# Substitutions in a minibinder against a Photobacterium leucine-rich repeat protein

The target is a leucine-rich repeat protein from Photobacterium, possibly a single domain of it. The site spans a short stretch of strand and nearby loops, and the binder is a 68-residue helical miniprotein. All structures are computed models of the two proteins together, and every binding outcome is predicted from them rather than measured.

Target sequence: MLRASFLITPLFFTCLHAYAGTDGFVYSKNPDGSENKNIIVDYIGKKKQVIIPNSVTKIGEGAFLGNDLTSITIPNSVTNIGGYAFSKNNLT

Starting binder: SVTEEDVERLPEPYRRELRAIYGPSPFAKPSKVPPRVRPLLLEILIEAVENGDEQEAYEAIASLARAN

Predicted starting complex, target first:
Amino acid sequence: MLRASFLITPLFFTCLHAYAGTDGFVYSKNPDGSENKNIIVDYIGKKKQVIIPNSVTKIGEGAFLGNDLTSITIPNSVTNIGGYAFSKNNLT
Amino acid sequence: SVTEEDVERLPEPYRRELRAIYGPSPFAKPSKVPPRVRPLLLEILIEAVENGDEQEAYEAIASLARAN
Repeated sequence: MLRASFLITPLFFTCLHAYAGTDGFVYSKNPDGSENKNIIVDYIGKKKQVIIPNSVTKIGEGAFLGNDLTSITIPNSVTNIGGYAFSKNNLT
Repeated sequence: SVTEEDVERLPEPYRRELRAIYGPSPFAKPSKVPPRVRPLLLEILIEAVENGDEQEAYEAIASLARAN
């Protein structure tokens, strides 16, 4: 059995389920609070080999900074990459 | 991790640049910046300053400004 958290509340599970529902890509937010899936602003996933979705057009400043990535596949749809976006990784 | 003390120890040209971007502190209420990104960019700035790499320090400041 997996070790269970001794802190089990509905609010904590709601927050955790929001994180668990993603491939670790964090998108920019529109003014109405919805996600703009054209713009990645952060990566919180654990994979070291990442394939950026074809919907993405912009990668924000430092979006993949410091993630121990070994490879990243950037689709042709990406036209803008922010400063330090892939820095502090293990890319070859 | 980067703290307010780490930022306050920066030499004046760099502290002044950060105040121009963020006001009193880069640890003030962030609303649009992902929680991981600003601290990591600040680490890059602090490391560049510690290494005496002025060009890299200003590049990190420019990135911080764009990320704000």

Target residues are labelled as such throughout; all others belong to the binder. Initially, Pro34, in a loop, rests on target strand residues Val41 and Asp42. From helix 3, Arg36 pairs with target Asp42, Val37 meets target Asp42 and Gly62, and Glu47 pairs with target Lys88, while Leu40, Leu41 and Ile44 surround target Leu65. Helix 4 runs past target Tyr84 and Glu61.

Each mutant is built on and compared with the incumbent, the best design so far. Substitutions carry forward only when their mutant becomes the incumbent.

## Around target Tyr84

The mutant p.Ala20Arg/p.Glu59Lys is predicted to grip the target more firmly than the starting design. Glu59 only grazes target Tyr84, whereas Lys59 lies against it, plausibly because lysine's long aliphatic stem suits an aromatic ring. Position 20, in helix 2, has no persistent contact in either form, but its contribution cannot be separated. This mutant becomes the incumbent.

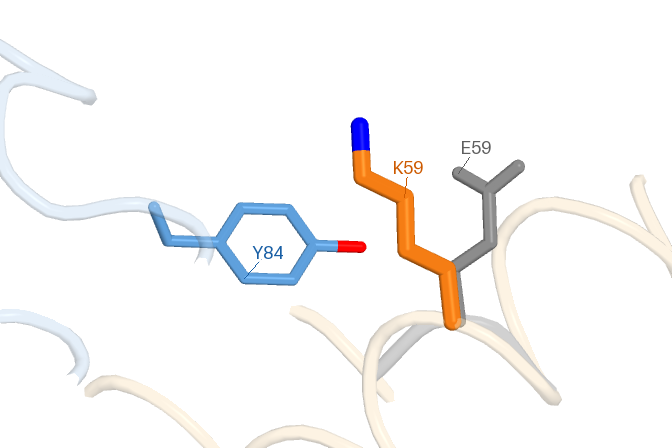
Close-up of p.Glu59Lys beside target Tyr84, with the old side chain gray, the new one orange and the target residue blue. Each close-up shows one of several predicted models, with close polar atoms joined by dashes; the text counts only contacts that most of the models share.

As a variant of the incumbent, p.Ile44Leu/p.Ala60Ser is a far weaker predicted binder. Leu44 keeps isoleucine's contacts with target Leu65 and Tyr84 and also reaches target Lys88. Ser60 retains alanine's packing and backbone hydrogen bond to target Tyr84 and adds a side-chain hydrogen bond. These gains do not explain the decline, although altered branching or a partly buried hydroxyl may be costly.

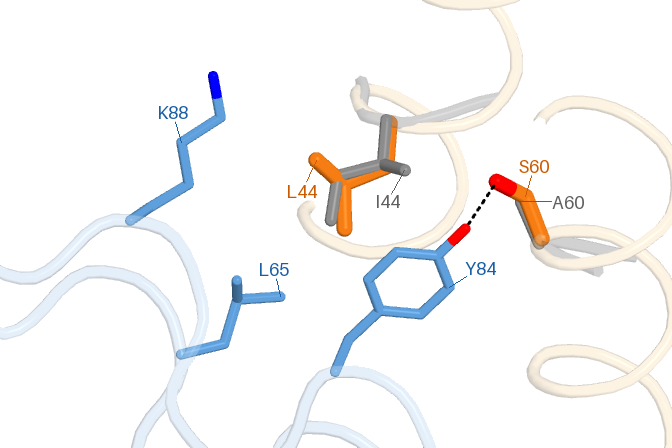
The p.Ile44Leu/p.Ala60Ser substitutions with target Leu65, Tyr84 and Lys88.

## Helix 3 and the flanking polar contacts

Relative to the incumbent, p.Arg36Gln/p.Leu40Val produces much looser predicted binding. Arg36 forms a salt bridge with target Asp42 and a hydrogen bond to the backbone of target Leu65, whose side chain meets Leu40. The mutant cannot be placed reliably on the target, so its contacts are unknown. Glutamine lacks arginine's charge and valine lacks leucine's reach, and either could matter.

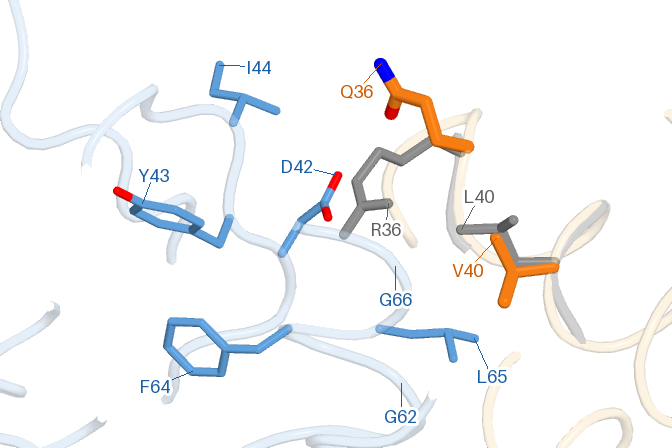
The p.Arg36Gln/p.Leu40Val mutant laid onto the earlier pose, near target Asp42, Tyr43 and Leu65.

The predicted effect of p.Leu40Ala/p.Arg66His is reduced target engagement. Ala40 still touches target Leu65, but Leu41 no longer does. His66, in helix 4, stays against target Glu61 without arginine's salt bridge, as expected of a shorter, mostly neutral side chain. New hydrogen bonds from Arg36 to the backbone of target Gly62 and Ala63 apparently fail to compensate.

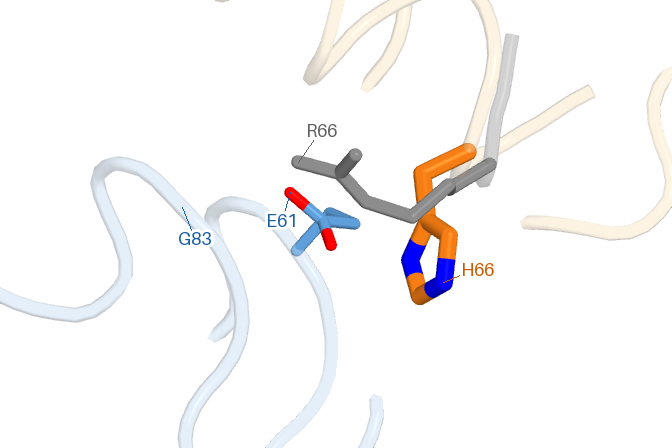
The p.Arg66His substitution beside target Glu61 and Gly83.

If we introduce p.Glu47Asp, we see looser modelled binding. The salt bridge with target Lys88 survives, but the binder shifts and Arg36 gains a hydrogen bond to the backbone of target Ala63. Aspartate is one methylene shorter, so keeping the charge pair may draw the binder into a less favorable position.

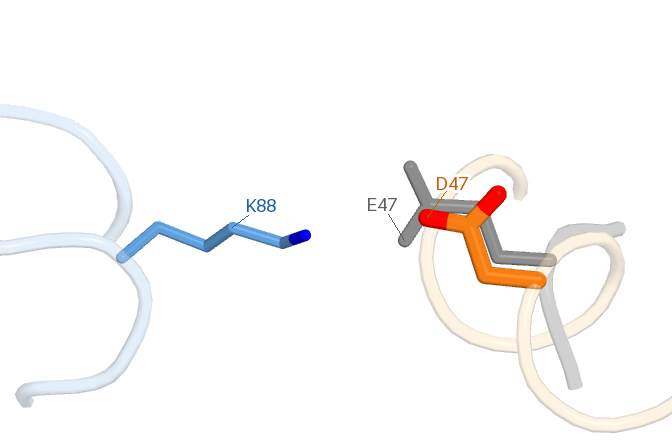
The p.Glu47Asp substitution beside target Lys88.

The computed outcome of p.Val37Leu/p.Leu40Val is a greatly destabilized complex. Leu37 extends valine's contact with target Gly62 to target Glu61. Val40 remains on target Leu65, but Leu41 loses its hold there, as it does in the Ala40 mutant. Extra bulk at position 37, a shorter residue at 40, or both may disturb the seating of helix 3.

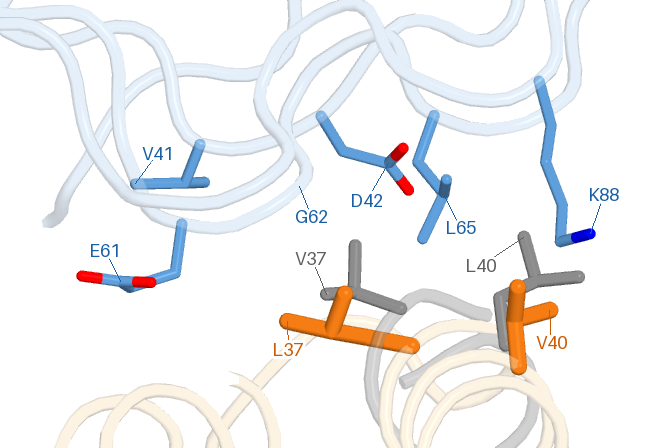
The p.Val37Leu/p.Leu40Val substitutions with target Asp42, Glu61, Gly62 and Leu65.

The pair p.Val37Phe/p.Glu56Gln yields a binder expected to grip far less firmly than the incumbent. No dependable binding geometry emerges. In the incumbent, Val37 sits against target Gly62, where a phenyl ring may not fit. Glu56 lies along target Tyr84 and hydrogen-bonds to it through both backbone and side chain, an arrangement that a neutral amide might weaken.

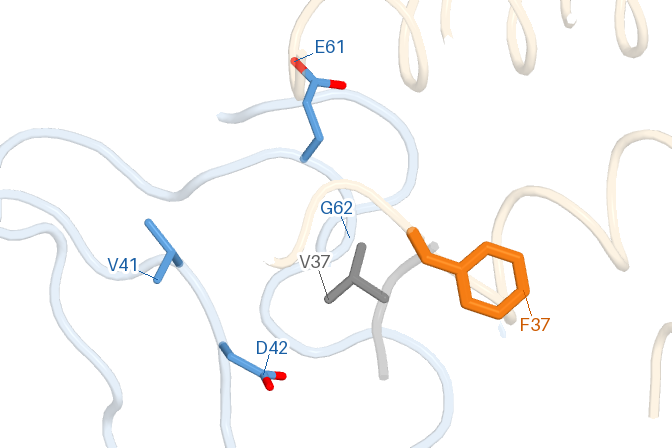
The p.Val37Phe substitution superimposed on the earlier pose, with target Val41, Asp42, Glu61 and Gly62.

As a variant of the incumbent, p.Pro39Gln is a stronger predicted binder. Neither residue makes lasting contact with the target. Nearby, Val37 gains packing against target Asp42, while Arg36 gives up its hydrogen bond to the backbone of target Leu65. The benefit is presumably indirect: replacing proline restores a backbone amide hydrogen and may let helix 3 settle differently. This mutant becomes the incumbent.

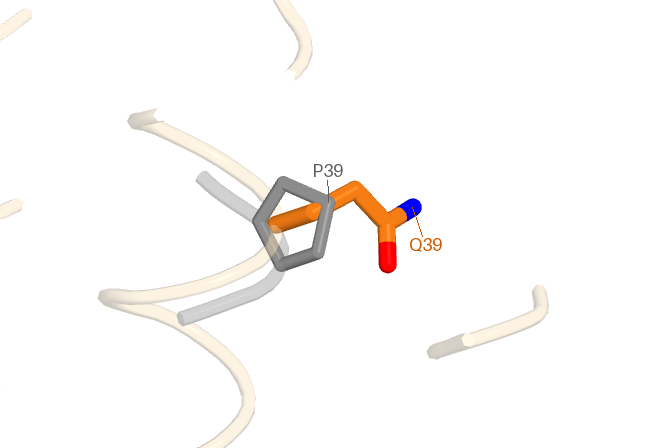
The p.Pro39Gln substitution, with no target residue near enough to draw.

## The surface around target Glu61, Gly62 and Leu65

Compared with the incumbent, p.Ala60Ile/p.Ser63Arg produces much looser predicted binding. Ala60 and Ser63 both lie against target Tyr84, and Ser63 hydrogen-bonds to target Glu61. The mutant has no trustworthy placement. Although arginine could in principle pair with that glutamate, the larger side chains probably hold helix 4 away from the surface.

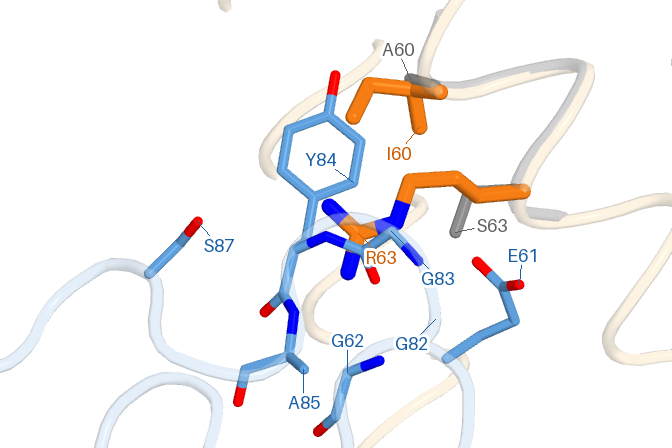
The p.Ala60Ile/p.Ser63Arg mutant laid onto the earlier pose, near target Glu61, Gly83 and Tyr84.

The modelled effect of p.Val37Lys/p.Lys59Glu is sharply reduced engagement. Lys37 trades valine's packing for a salt bridge with target Asp42, a hydrogen bond to the backbone of target Gly62 and contact with target Leu65. However, Pro34 leaves target Val41, Arg36 releases the backbone of target Tyr43, and Ile44 leaves target Leu65. The reversion to Glu59 also forfeits most of that position's contact with target Tyr84, so either substitution may be responsible.

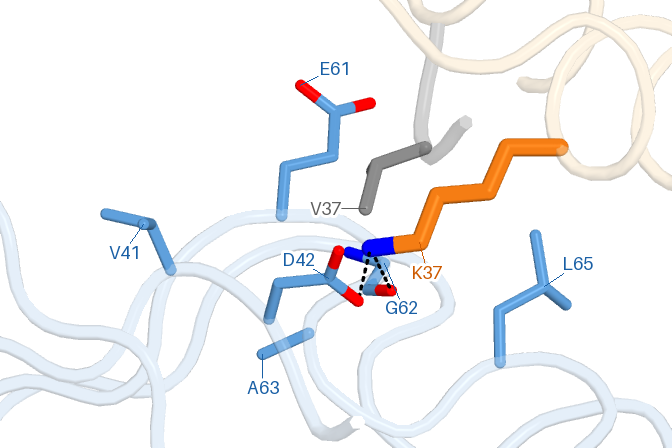
The p.Val37Lys substitution among target Val41, Asp42, Gly62 and Leu65.

If we introduce p.Lys32Ile/p.Val37His, predicted binding becomes far looser. Ile32 loses lysine's glancing contact with target Val41, and His37 sits on target Leu65 instead of target Asp42 and Gly62. Pro34 comes off the target strand and Ile44 off target Leu65. Meanwhile, Arg36 bonds to the backbone of target Gly66, and Leu40 and Glu43 reach target Lys88. This pattern suggests a displaced helix whose new contacts are a poor exchange.

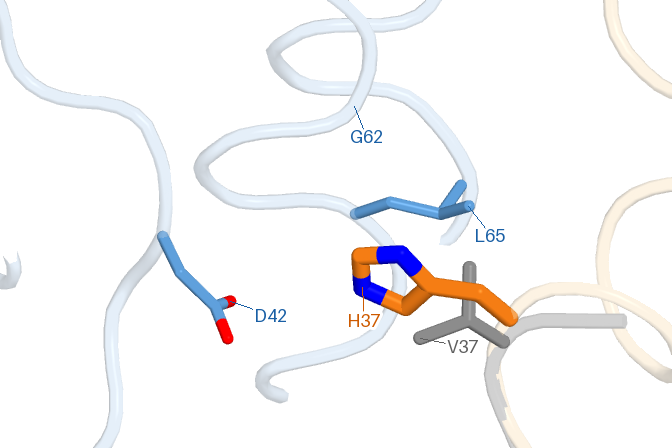
The p.Val37His substitution with target Asp42, Gly62 and Leu65, the old binder laid onto the new pose.

The computed outcome of p.Leu40Glu/p.Glu50Arg is a complex of about unchanged stability, and the incumbent stays. Like leucine, Glu40 rests on target Leu65, presumably through its methylenes, while position 50 has no stable contact before or after. Arg36 switches its hydrogen bond from the backbone of target Tyr43 to that of target Leu65. Glu47 loses its salt bridge with target Lys88, suggesting that this pair is dispensable in some settings.

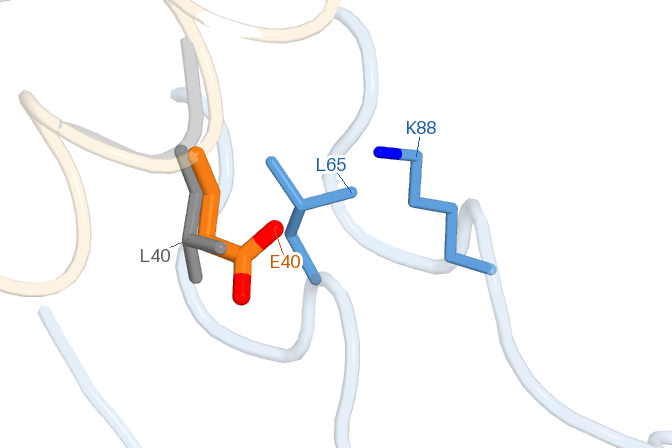
The p.Leu40Glu substitution with target Leu65 and Lys88.

The pair p.Gln55Glu/p.Ala67Gly yields a binder predicted to grip more firmly than the incumbent. Position 55 makes no sustained contact in either form, and Gly67 only brushes target Glu61, against which alanine packs. The contacts do not account for the gain, and neither substitution can be credited alone. Both carry forward in the new incumbent.

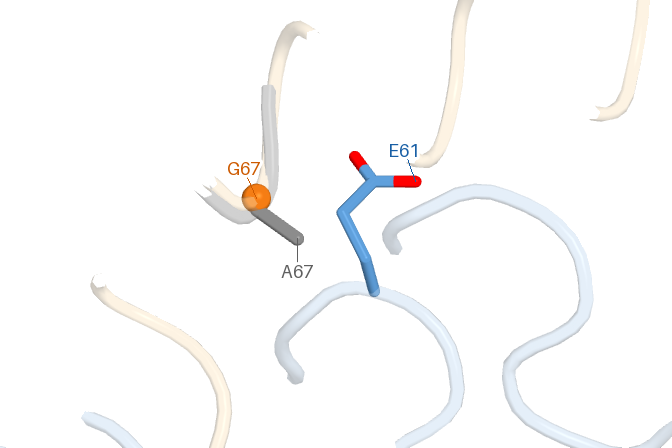
The p.Ala67Gly substitution beside target Glu61.

## The hydrophobic center and its rim

As a variant of the incumbent, p.Lys32Asn/p.Leu41Phe is predicted to be a much weaker binder. Asn32 drops the marginal contact with target Val41. Phe41 keeps leucine's contacts with target Leu65 and Tyr84 and spreads onto target Glu61 and Gly62. However, target Tyr84 loses its packing with Ala60 and its hydrogen bond to the Glu56 backbone, suggesting that the new ring crowds it away from helix 4.

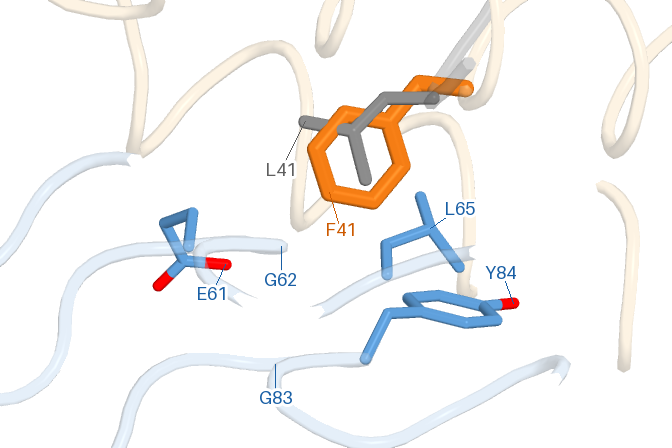
The p.Leu41Phe substitution among target Glu61, Gly62, Leu65 and Tyr84.

Relative to the incumbent, p.Glu56Lys produces far looser computed binding. Glu56 provides packing and hydrogen bonds at target Tyr84, whereas the mutant finds no convincing orientation. Lysine reverses the charge and its side chain cannot accept a hydrogen bond, which probably undermines this anchor.

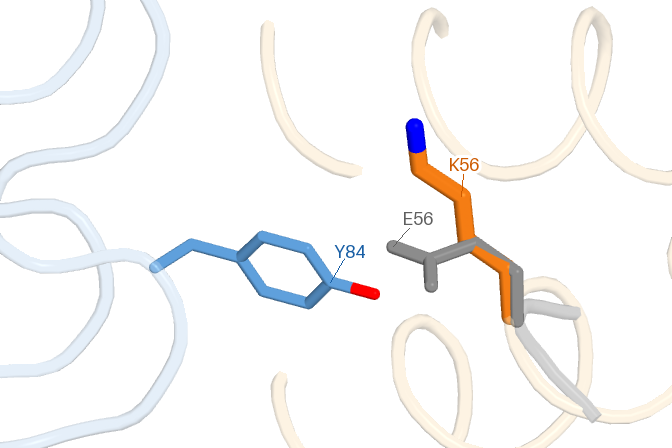
The p.Glu56Lys mutant superimposed on the earlier pose, beside target Tyr84.

The predicted effect of p.Pro34Asp is greatly reduced engagement. Pro34 offers target Val41 a rigid, nonpolar surface, and without it the binder's placement is uncertain. Aspartate may loosen the loop and be repelled by neighboring target Asp42.

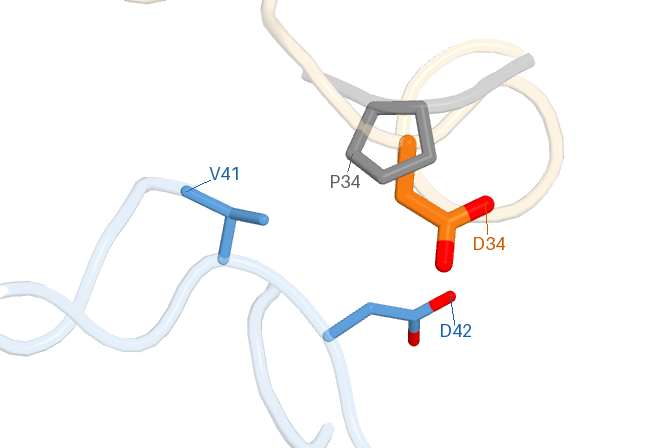
The p.Pro34Asp mutant laid onto the earlier pose, beside target Val41 and Asp42.

If we introduce p.Glu47Gln/p.Ser63Phe, we see much looser modelled binding. The complex is too uncertain to assign contacts. Glutamine cannot reproduce the salt bridge from Glu47 to target Lys88. Phenylalanine lacks the hydroxyl that Ser63 offers target Glu61 and may also crowd target Tyr84, consistent with the mutant carrying Arg63.

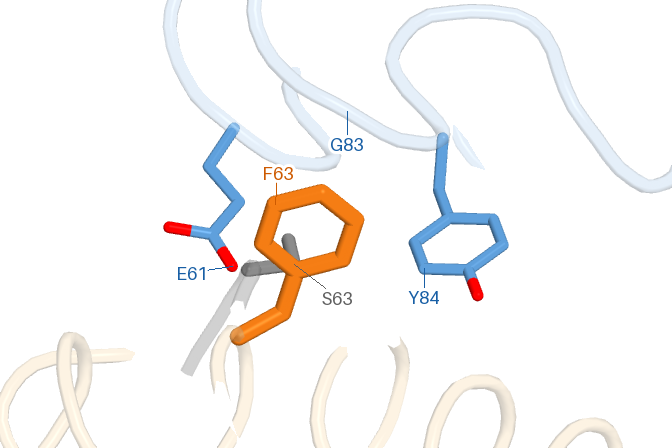
The p.Ser63Phe substitution with target Glu61, Gly83 and Tyr84.

## The whole interface

The best design overall is p.Ala20Arg/p.Pro39Gln/p.Gln55Glu/p.Glu59Lys/p.Ala67Gly. It is predicted to bind far better than the starting design, and its interface is modelled with confidence.

Final binder: SVTEEDVERLPEPYRRELRRIYGPSPFAKPSKVPPRVRQLLLEILIEAVENGDEEEAYKAIASLARGN

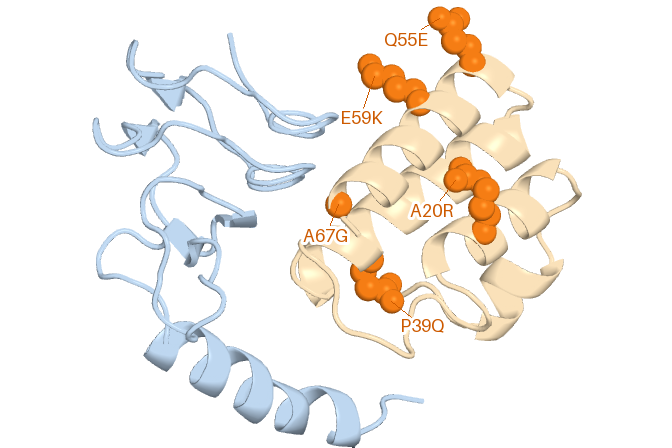
The final complex, with the target pale blue, the binder pale orange and side chains that differ from the start as orange spheres.

The predictions favor aliphatic side chains, Leu41 and Ile44, over target Leu65 and Tyr84. That tyrosine is further enclosed by an acidic Glu56, a long Lys59 and small residues at positions 60 and 63. At the target strand, they favor a nonpolar Pro34, a compact Val37 and a basic Arg36 facing target Asp42. At the edges, Arg66 complements target Glu61, and glutamate is preferred to aspartate at position 47, opposite target Lys88. Position 40 appears to tolerate a long polar side chain, and away from the contact surface, glutamine is preferred to proline at 39.

The predictions most directly disfavor aspartate at 34 and lysine at 56. Paired substitutions also argue, less conclusively, against enlarging positions 37, 41, 60 or 63 and against shortening 40. They favor preserving the close fit of both helices over adding contacts that disturb it.